Q: The target is a type II toxin-antitoxin system HicB family antitoxin from Lactobacillaceae.

Target sequence: MKTVDHIVAYPIIIKYVADNSGYPYLVTIPDLNNSMTEGKSVENAIAMAKDYIGTTSLVEELPKSNYTLPKANKGETVTLIRVNVSEYKRKNDIIS

Starting nanobody, numbered sequentially along the chain: EVQLVESGGGLVQAGGSLRLSCVASGISIFLKSMAWYRQPPGNERDWVATIINRYTDYADSVKGRFTVSRDNAKNTLYLQMNSLEPEDTATYYCWDRSREIWGQGTLVTVSS

Predicted complex (target, then binder):
Amino acid sequence: MKTVDHIVAYPIIIKYVADNSGYPYLVTIPDLNNSMTEGKSVENAIAMAKDYIGTTSLVEELPKSNYTLPKANKGETVTLIRVNVSEYKRKNDIIS
Amino acid sequence: EVQLVESGGGLVQAGGSLRLSCVASGISIFLKSMAWYRQPPGNERDWVATIINRYTDYADSVKGRFTVSRDNAKNTLYLQMNSLEPEDTATYYCWDRSREIWGQGTLVTVSS
């Protein structure tokens, strides 16, 4: 028997906000209805976005992948991230 | 309309425990960046704890004594406060960073 992992990809928008929050890198995920998360660095913000998407897949159906990057506004970093949804479901099935 | 409503405050003796609740309506709190702040009488609001995705972080003054958590089914954020000290006396607020929305606050008074 053979199974194929389900991998999704979405653009994210990362913006630096100096607000003393400890998490100055705000992430917006347009394809998830502009859901937001945050990070301590650009690298951490990417990791937090992947975790957000993967965890969301445990309780909701995700939209189709989107490979089209939006245009970055001043001060924004736009990148495409990939998340192995099947792996998240295997590792985190205790979240209902 | 997004609303946050805190409850569970009250008077407690030093060394005691209290559990605060923050019920959200109009949004799901699932994975969102939410925080507890407190405002001691006559002072500014101080950060207490943050929950973001599945991670938590705490101010040094409460670390090991307070625990933030959320119940997705009840759309409720919690703050479990143990080993309370008089210095913990404050109005406690929950806060949603993305919408910049505060609750009304719940008063905690810790007597010596």

A: Every structure and every effect on binding described here is computed rather than measured.

Q: What does I52R/S98H, in the binder's CDR2 and CDR3, do?

A: This mutant is predicted to bind better than the starting design and becomes the parent. Binder Ile52 lies against target Tyr23, Thr37, Glu38 and Met48. Arginine keeps all but Thr37 and adds a hydrogen bond to the Glu38 backbone. Binder Ser98 only grazes target Met36, whereas histidine rests against it and hydrogen-bonds to Glu38. Elsewhere, binder Arg54 and Asp57 gain hydrogen bonds to target Tyr88 and Tyr23, respectively. Both substitutions plausibly suit the area around an acidic residue, though this mutant cannot divide the credit.

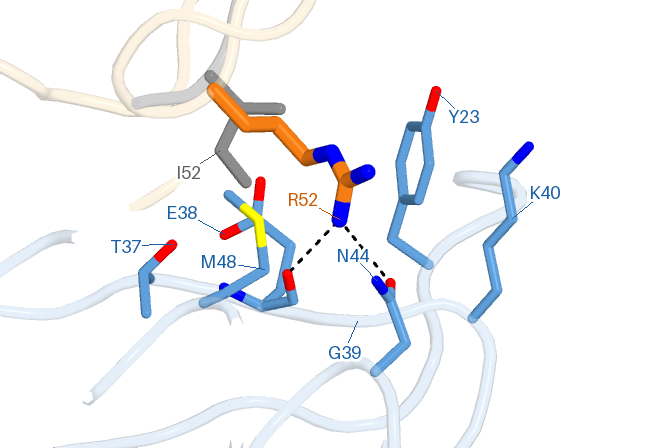
I52R is shown with the old side chain in gray, the new one in orange and target residues, including Tyr23, Glu38 and Met48, in blue. The close-ups each come from a single predicted structure, whose polar contacts are dashed; the text counts only contacts that most of the models share.

Q: How about F30L/S33N in CDR1?

A: It scores far below the parent. In the parent, binder Phe30 leans on target Thr56 and Val59, and binder Ser33 hydrogen-bonds to target Glu38. The mutant cannot be placed reliably on the target, so there are no new contacts to explain the drop.

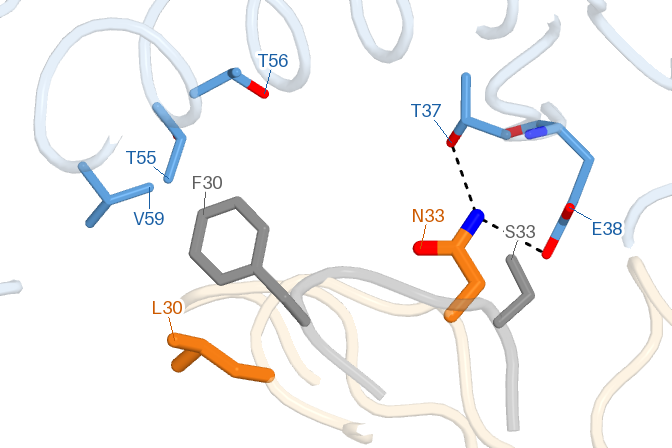
F30L/S33N is shown with target Glu38, Thr56 and Val59.

Q: And D57E/R99N, in CDR2 and CDR3?

A: The pair is computed to be favorable and is carried forward. Binder Glu57 keeps the aspartate's hydrogen bond to target Tyr23 and also lies against that residue, probably thanks to its extra methylene. Binder position 99 has no lasting target contact before or after. Binder Arg52 trades its bond to the backbone of target Glu38 for a salt bridge, while binder Arg97 loses its own bridge to Glu38. The backbone of binder Phe30 also gains a hydrogen bond to target Tyr52.

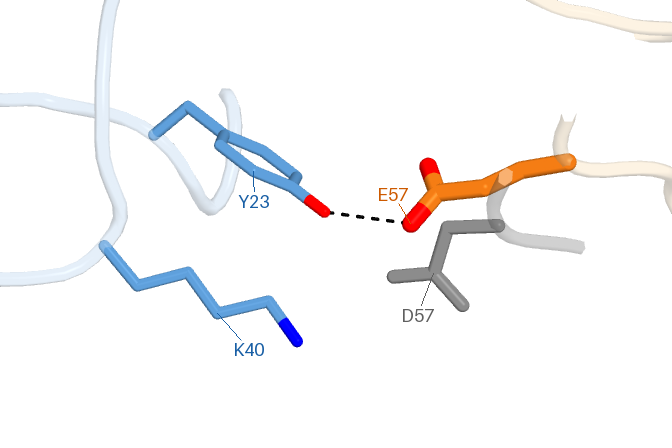
D57E is shown beside target Tyr23 and Lys40.

Q: What happens with R54M/E57D, both in CDR2?

A: It is expected to reduce affinity, so the parent stays. Binder Arg54 hydrogen-bonds to target Thr55 and Asn92, whereas methionine finds no stable partner. Binder Asp57 keeps the hydrogen bond to target Tyr23 but loses the packing, and the salt bridge to target Glu38 passes from binder Arg52 back to Arg97. Either substitution could be responsible.

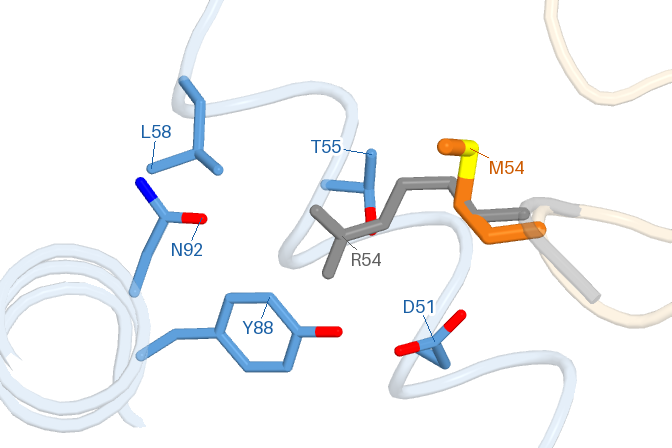
R54M is shown near target Thr55, Tyr88 and Asn92.

Q: What about F30Y/S33G in CDR1?

A: This mutant is predicted to bind much worse. Binder Tyr30 still touches target Val59, but loses phenylalanine's contact with Thr56 and the backbone bond to Tyr52. Binder Gly33, lacking a side chain, gives up serine's hydrogen bond and hardly reaches target Glu38. The added hydroxyl may fit poorly, or glycine may loosen the loop.

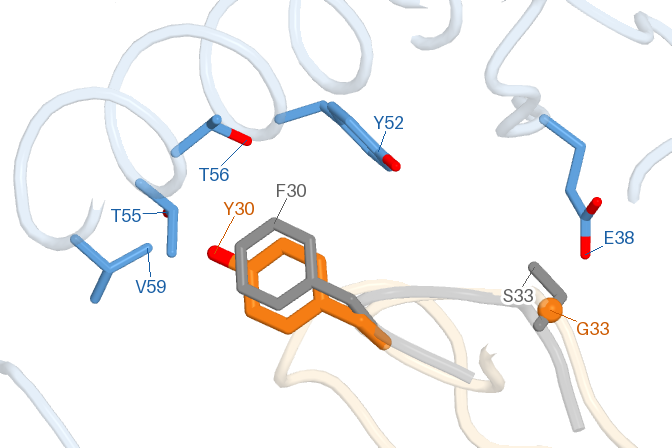
F30Y/S33G is shown with target Glu38, Tyr52, Thr56 and Val59.

Q: How does the CDR3 swap R97H/H98R fare?

A: It scores below the parent. Binder Arg97 forms a salt bridge with target Asp19, hydrogen-bonds to Ser21 and the Tyr23 backbone, and touches Leu26. Histidine there manages only a hydrogen bond to Asp19. Binder Arg98 stays against target Met36 but lacks histidine's bond to Glu38. The loop's composition is unchanged, so the placement of each side chain appears to matter.

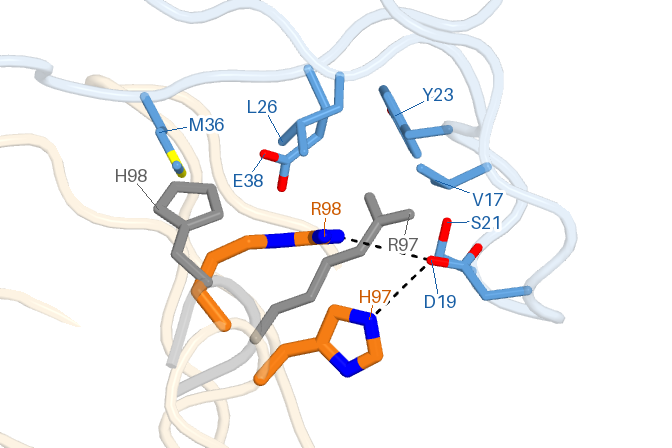
R97H/H98R is shown with target Asp19, Ser21, Tyr23, Met36 and Glu38.

Q: What does S33R do on its own?

A: It is computed to be strongly unfavorable. Binder Arg33 replaces serine's hydrogen bond with a salt bridge and close contact to target Glu38, and binder Arg97 regains its bridge there too. These apparent gains do not explain the result. Perhaps another long, positive side chain crowds a site where binder Arg52 and Arg97 already sit.

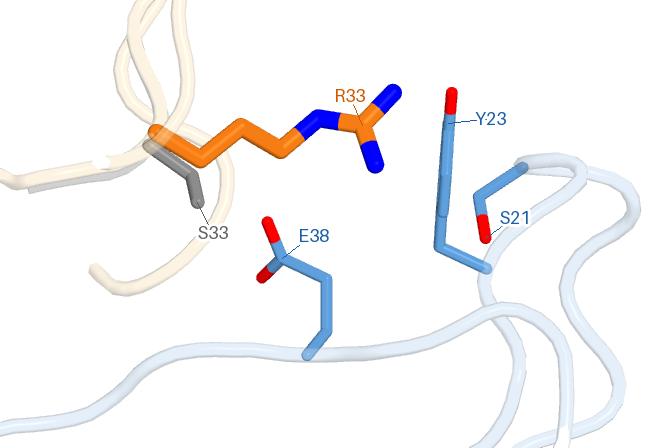
S33R is shown near target Ser21, Tyr23 and Glu38.

Q: And R52L/R54Q in CDR2?

A: Predicted binding is much worse. Binder Leu52 touches target Tyr23, Thr37, Glu38 and Met48 but cannot form arginine's salt bridge, and binder Gln54 loses the hold on target Thr55 and Asn92. The backbone bond from binder Phe30 to target Tyr52 also goes. New salt bridges, from binder Glu57 to target Lys40 and binder Arg97 to target Glu38, evidently do not compensate.

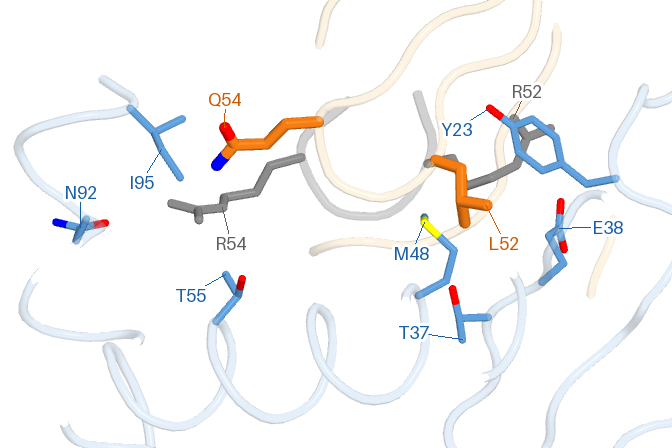
R52L/R54Q is shown with target Tyr23, Glu38, Met48, Thr55 and Asn92.

Q: What comes of Y55R in the same loop?

A: It scores about level with the parent, which is retained. Binder Tyr55 lies against target Met48 and Asp51 and hydrogen-bonds to the latter. Arginine keeps the Met48 contact and forms a salt bridge with Asp51. Meanwhile, binder Asn53 shifts from target Thr37 and Met48 toward Thr55 and the Asp51 backbone. The gains and losses seem to balance.

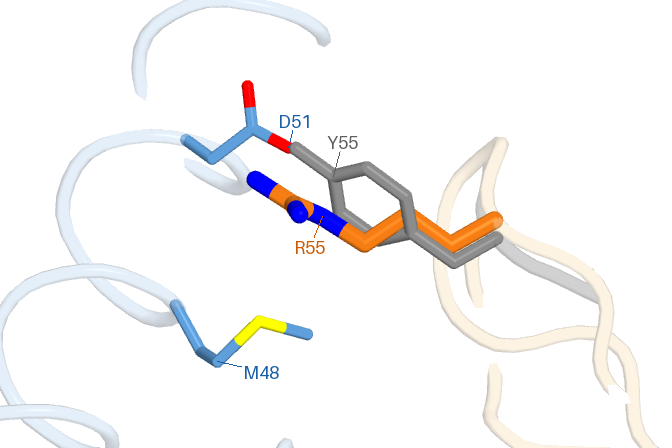
Y55R is shown beside target Met48 and Asp51.

Q: What about reversing a charge with R54E?

A: Expected affinity is essentially unchanged, and the parent stays. Binder Glu54 has no persistent target contact, so arginine's hydrogen bonds to target Thr55 and Asn92 disappear, while binder Arg97 regains its bridge to target Glu38. This suggests that the bonds made by Arg54 contribute little or are easily offset.

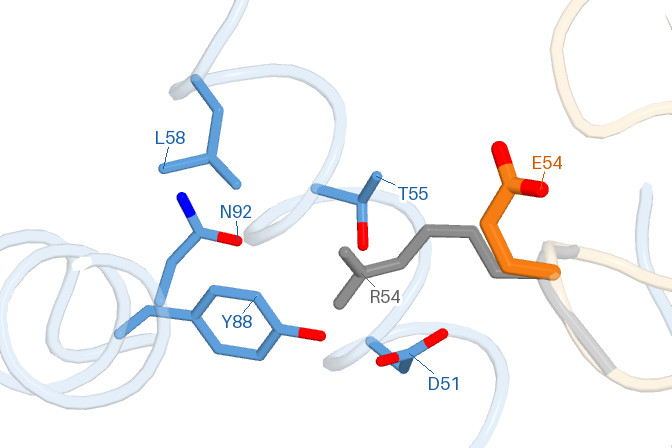
R54E is shown near target Asp51, Thr55, Tyr88 and Asn92.

Q: How does F30N/Y55F, spanning CDR1 and CDR2, turn out?

A: It is computed to be highly unfavorable. The binder loses the ring at position 30 that meets target Thr56 and Val59, along with the hydroxyl at position 55 that can bond to target Asp51. No dependable bound structure emerges, so the cause is uncertain.

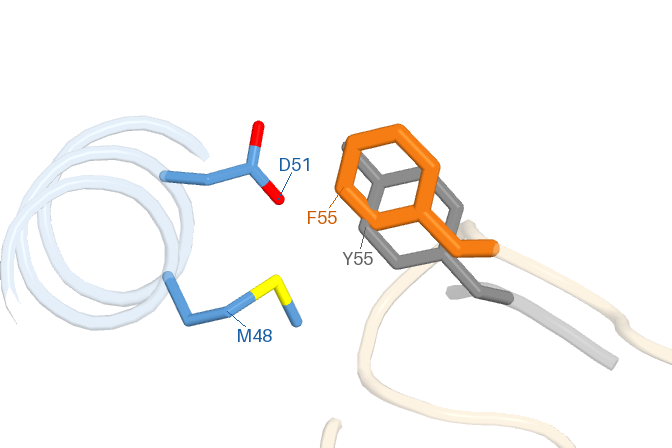
Y55F is shown with target Met48 and Asp51.

Q: What is the effect of R52M alone?

A: It is expected to reduce affinity sharply. Binder Met52 touches target Tyr23, Glu38 and Met48 as arginine does, but has no charge to pair with Glu38. Binder Phe30 also loses its hold on target Tyr52 and Thr56, and binder Asn53 moves a hydrogen bond from target Thr37 to Thr55. A long, flexible side chain is apparently not enough here.

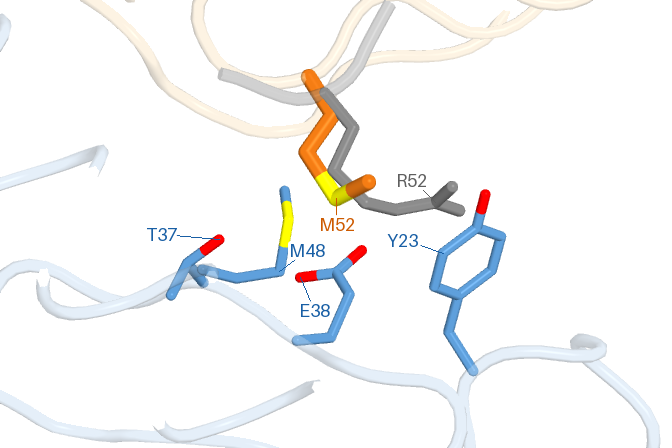
R52M is shown among target Tyr23, Thr37, Glu38 and Met48.

Q: And R52L alone?

A: It also scores far below the parent. Binder Leu52 keeps the same neighbors but loses the salt bridge to target Glu38, and binder Phe30 again loses its backbone bond to target Tyr52. This substitution could account for the R52L/R54Q result by itself. With either leucine or methionine, binder Arg97 takes up a bridge to Glu38, which suggests that the positive charge is needed at position 52 specifically.

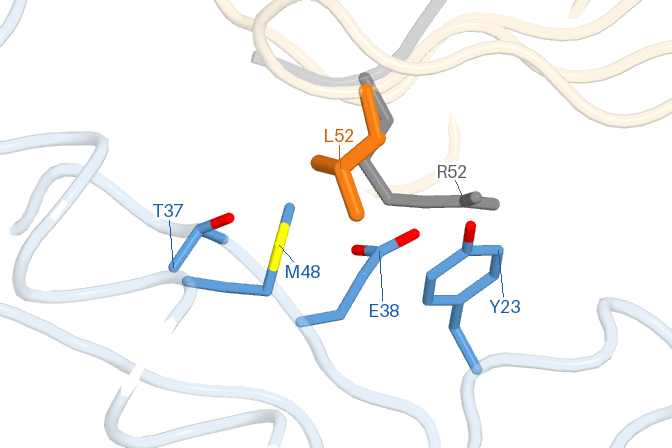
R52L is shown among target Tyr23, Thr37, Glu38 and Met48.

Q: What does the CDR3 reversion H98S do?

A: The mutant is predicted to bind far worse. Binder Ser98 still contacts target Met36, but histidine's hydrogen bond to target Glu38 is gone, presumably because serine is too short. The returning bridge from binder Arg97 to Glu38 does not make up for it. This isolates His98 as an important part of the parent.

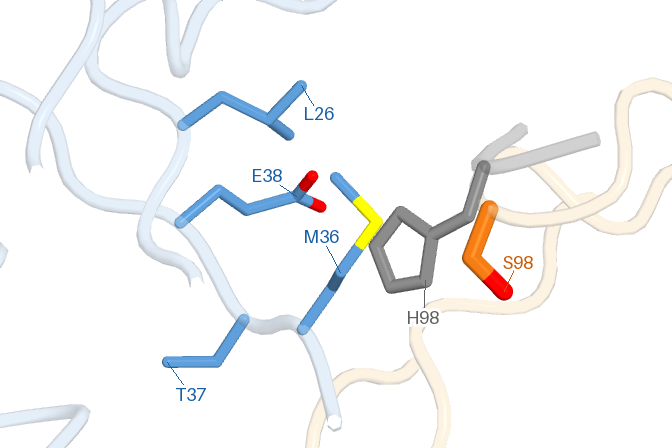
H98S is shown with target Leu26, Met36, Thr37 and Glu38.

Q: What about L31F in CDR1?

A: It is computed to be unfavorable. Binder Leu31 nestles against target Tyr52 and Thr55, and phenylalanine extends further along that helix to Thr56 and Val59. Binder Phe30, however, loses its contact with Thr56 and its backbone bond to Tyr52, while binder Asn53 shifts from target Thr37 toward Thr55. The larger ring seems to gain surface at its neighbors' expense.

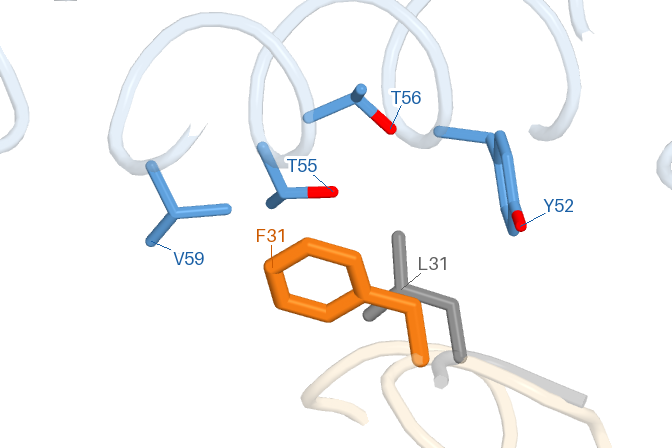
L31F is shown with target Tyr52, Thr55, Thr56 and Val59.

Q: How does R54E/Y55L in CDR2 compare?

A: It scores below the parent. Binder Glu54 again loses the bonds to target Thr55 and Asn92. Binder Leu55 keeps tyrosine's contact with target Met48 but no longer engages Asp51, and binder Arg52 comes away from Met48. Since R54E alone is about neutral, Y55L is the likelier cause, perhaps because leucine, unlike tyrosine or arginine, offers Asp51 no polar partner.

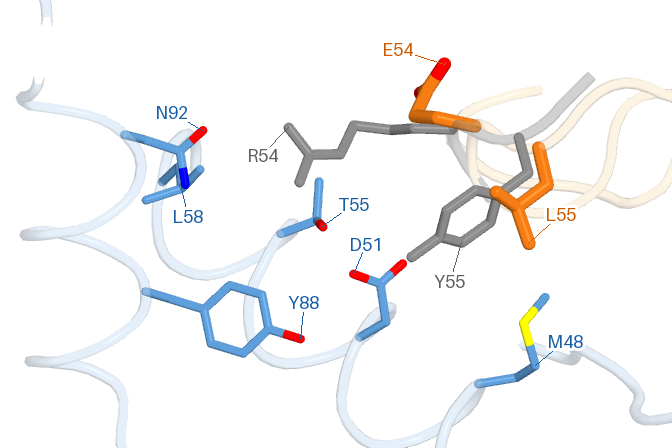
R54E/Y55L is shown with target Met48, Asp51, Thr55 and Asn92.

Q: What happens with S33V in CDR1?

A: It is expected to enhance affinity, and the mutant becomes the parent. Binder Val33 gives up serine's hydrogen bond to target Glu38 and sits against that residue instead. Binder Arg97 regains its bridge to Glu38, while binder Glu57 loses contact with target Tyr23. That bridge also appears in many unfavorable mutants, so it is a weak explanation. More plausibly, valine fills a small space better than serine, without arginine's length or charge.

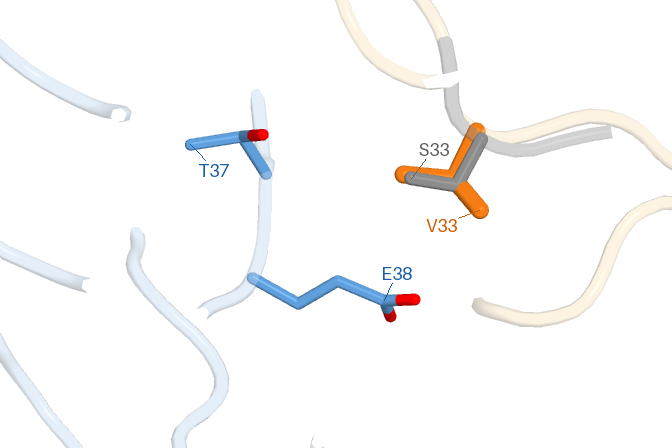
S33V is shown beside target Thr37 and Glu38.

Q: Which design is best overall?

A: The one carrying S33V/I52R/D57E/S98H/R99N. It is predicted to bind far better than the starting nanobody, and its interface is modelled with confidence.

Final sequence: EVQLVESGGGLVQAGGSLRLSCVASGISIFLKVMAWYRQPPGNERDWVATIRNRYTEYADSVKGRFTVSRDNAKNTLYLQMNSLEPEDTATYYCWDRHNEIWGQGTLVTVSS

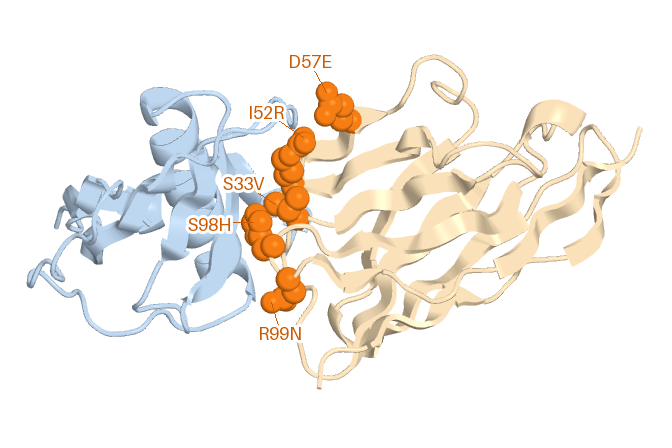
The whole final complex is shown with the target in pale blue, the binder in pale orange and the side chains that differ from the start as orange spheres.

Q: What does this target want from a binder?

A: The predictions favor surrounding target Glu38 with complementary binder side chains: a positive arginine at 52, a hydrogen-bonding histidine at 98 and a compact valine at 33. Single substitutions support each of these. Binder Arg97 joins them and also reaches the target loop at Asp19, Ser21 and Tyr23, although its support comes only from a double mutant.

Along the target helix from Met48 to Val59, the predictions favor binder Leu31 over a larger ring, and a residue at binder position 55, tyrosine or arginine, that both covers Met48 and bonds to Asp51. Binder Phe30 looks worth keeping, but is never changed alone, and binder Asn53 is well connected but untested. Binder position 54 tolerates charge reversal, while Glu57 and Asn99 are supported only as a pair.

The predictions argue against a nonpolar side chain at binder position 52, serine at 98, arginine at 33 and swapping residues 97 and 98. They also caution against counting an added contact as a gain without checking what happens to its neighbors.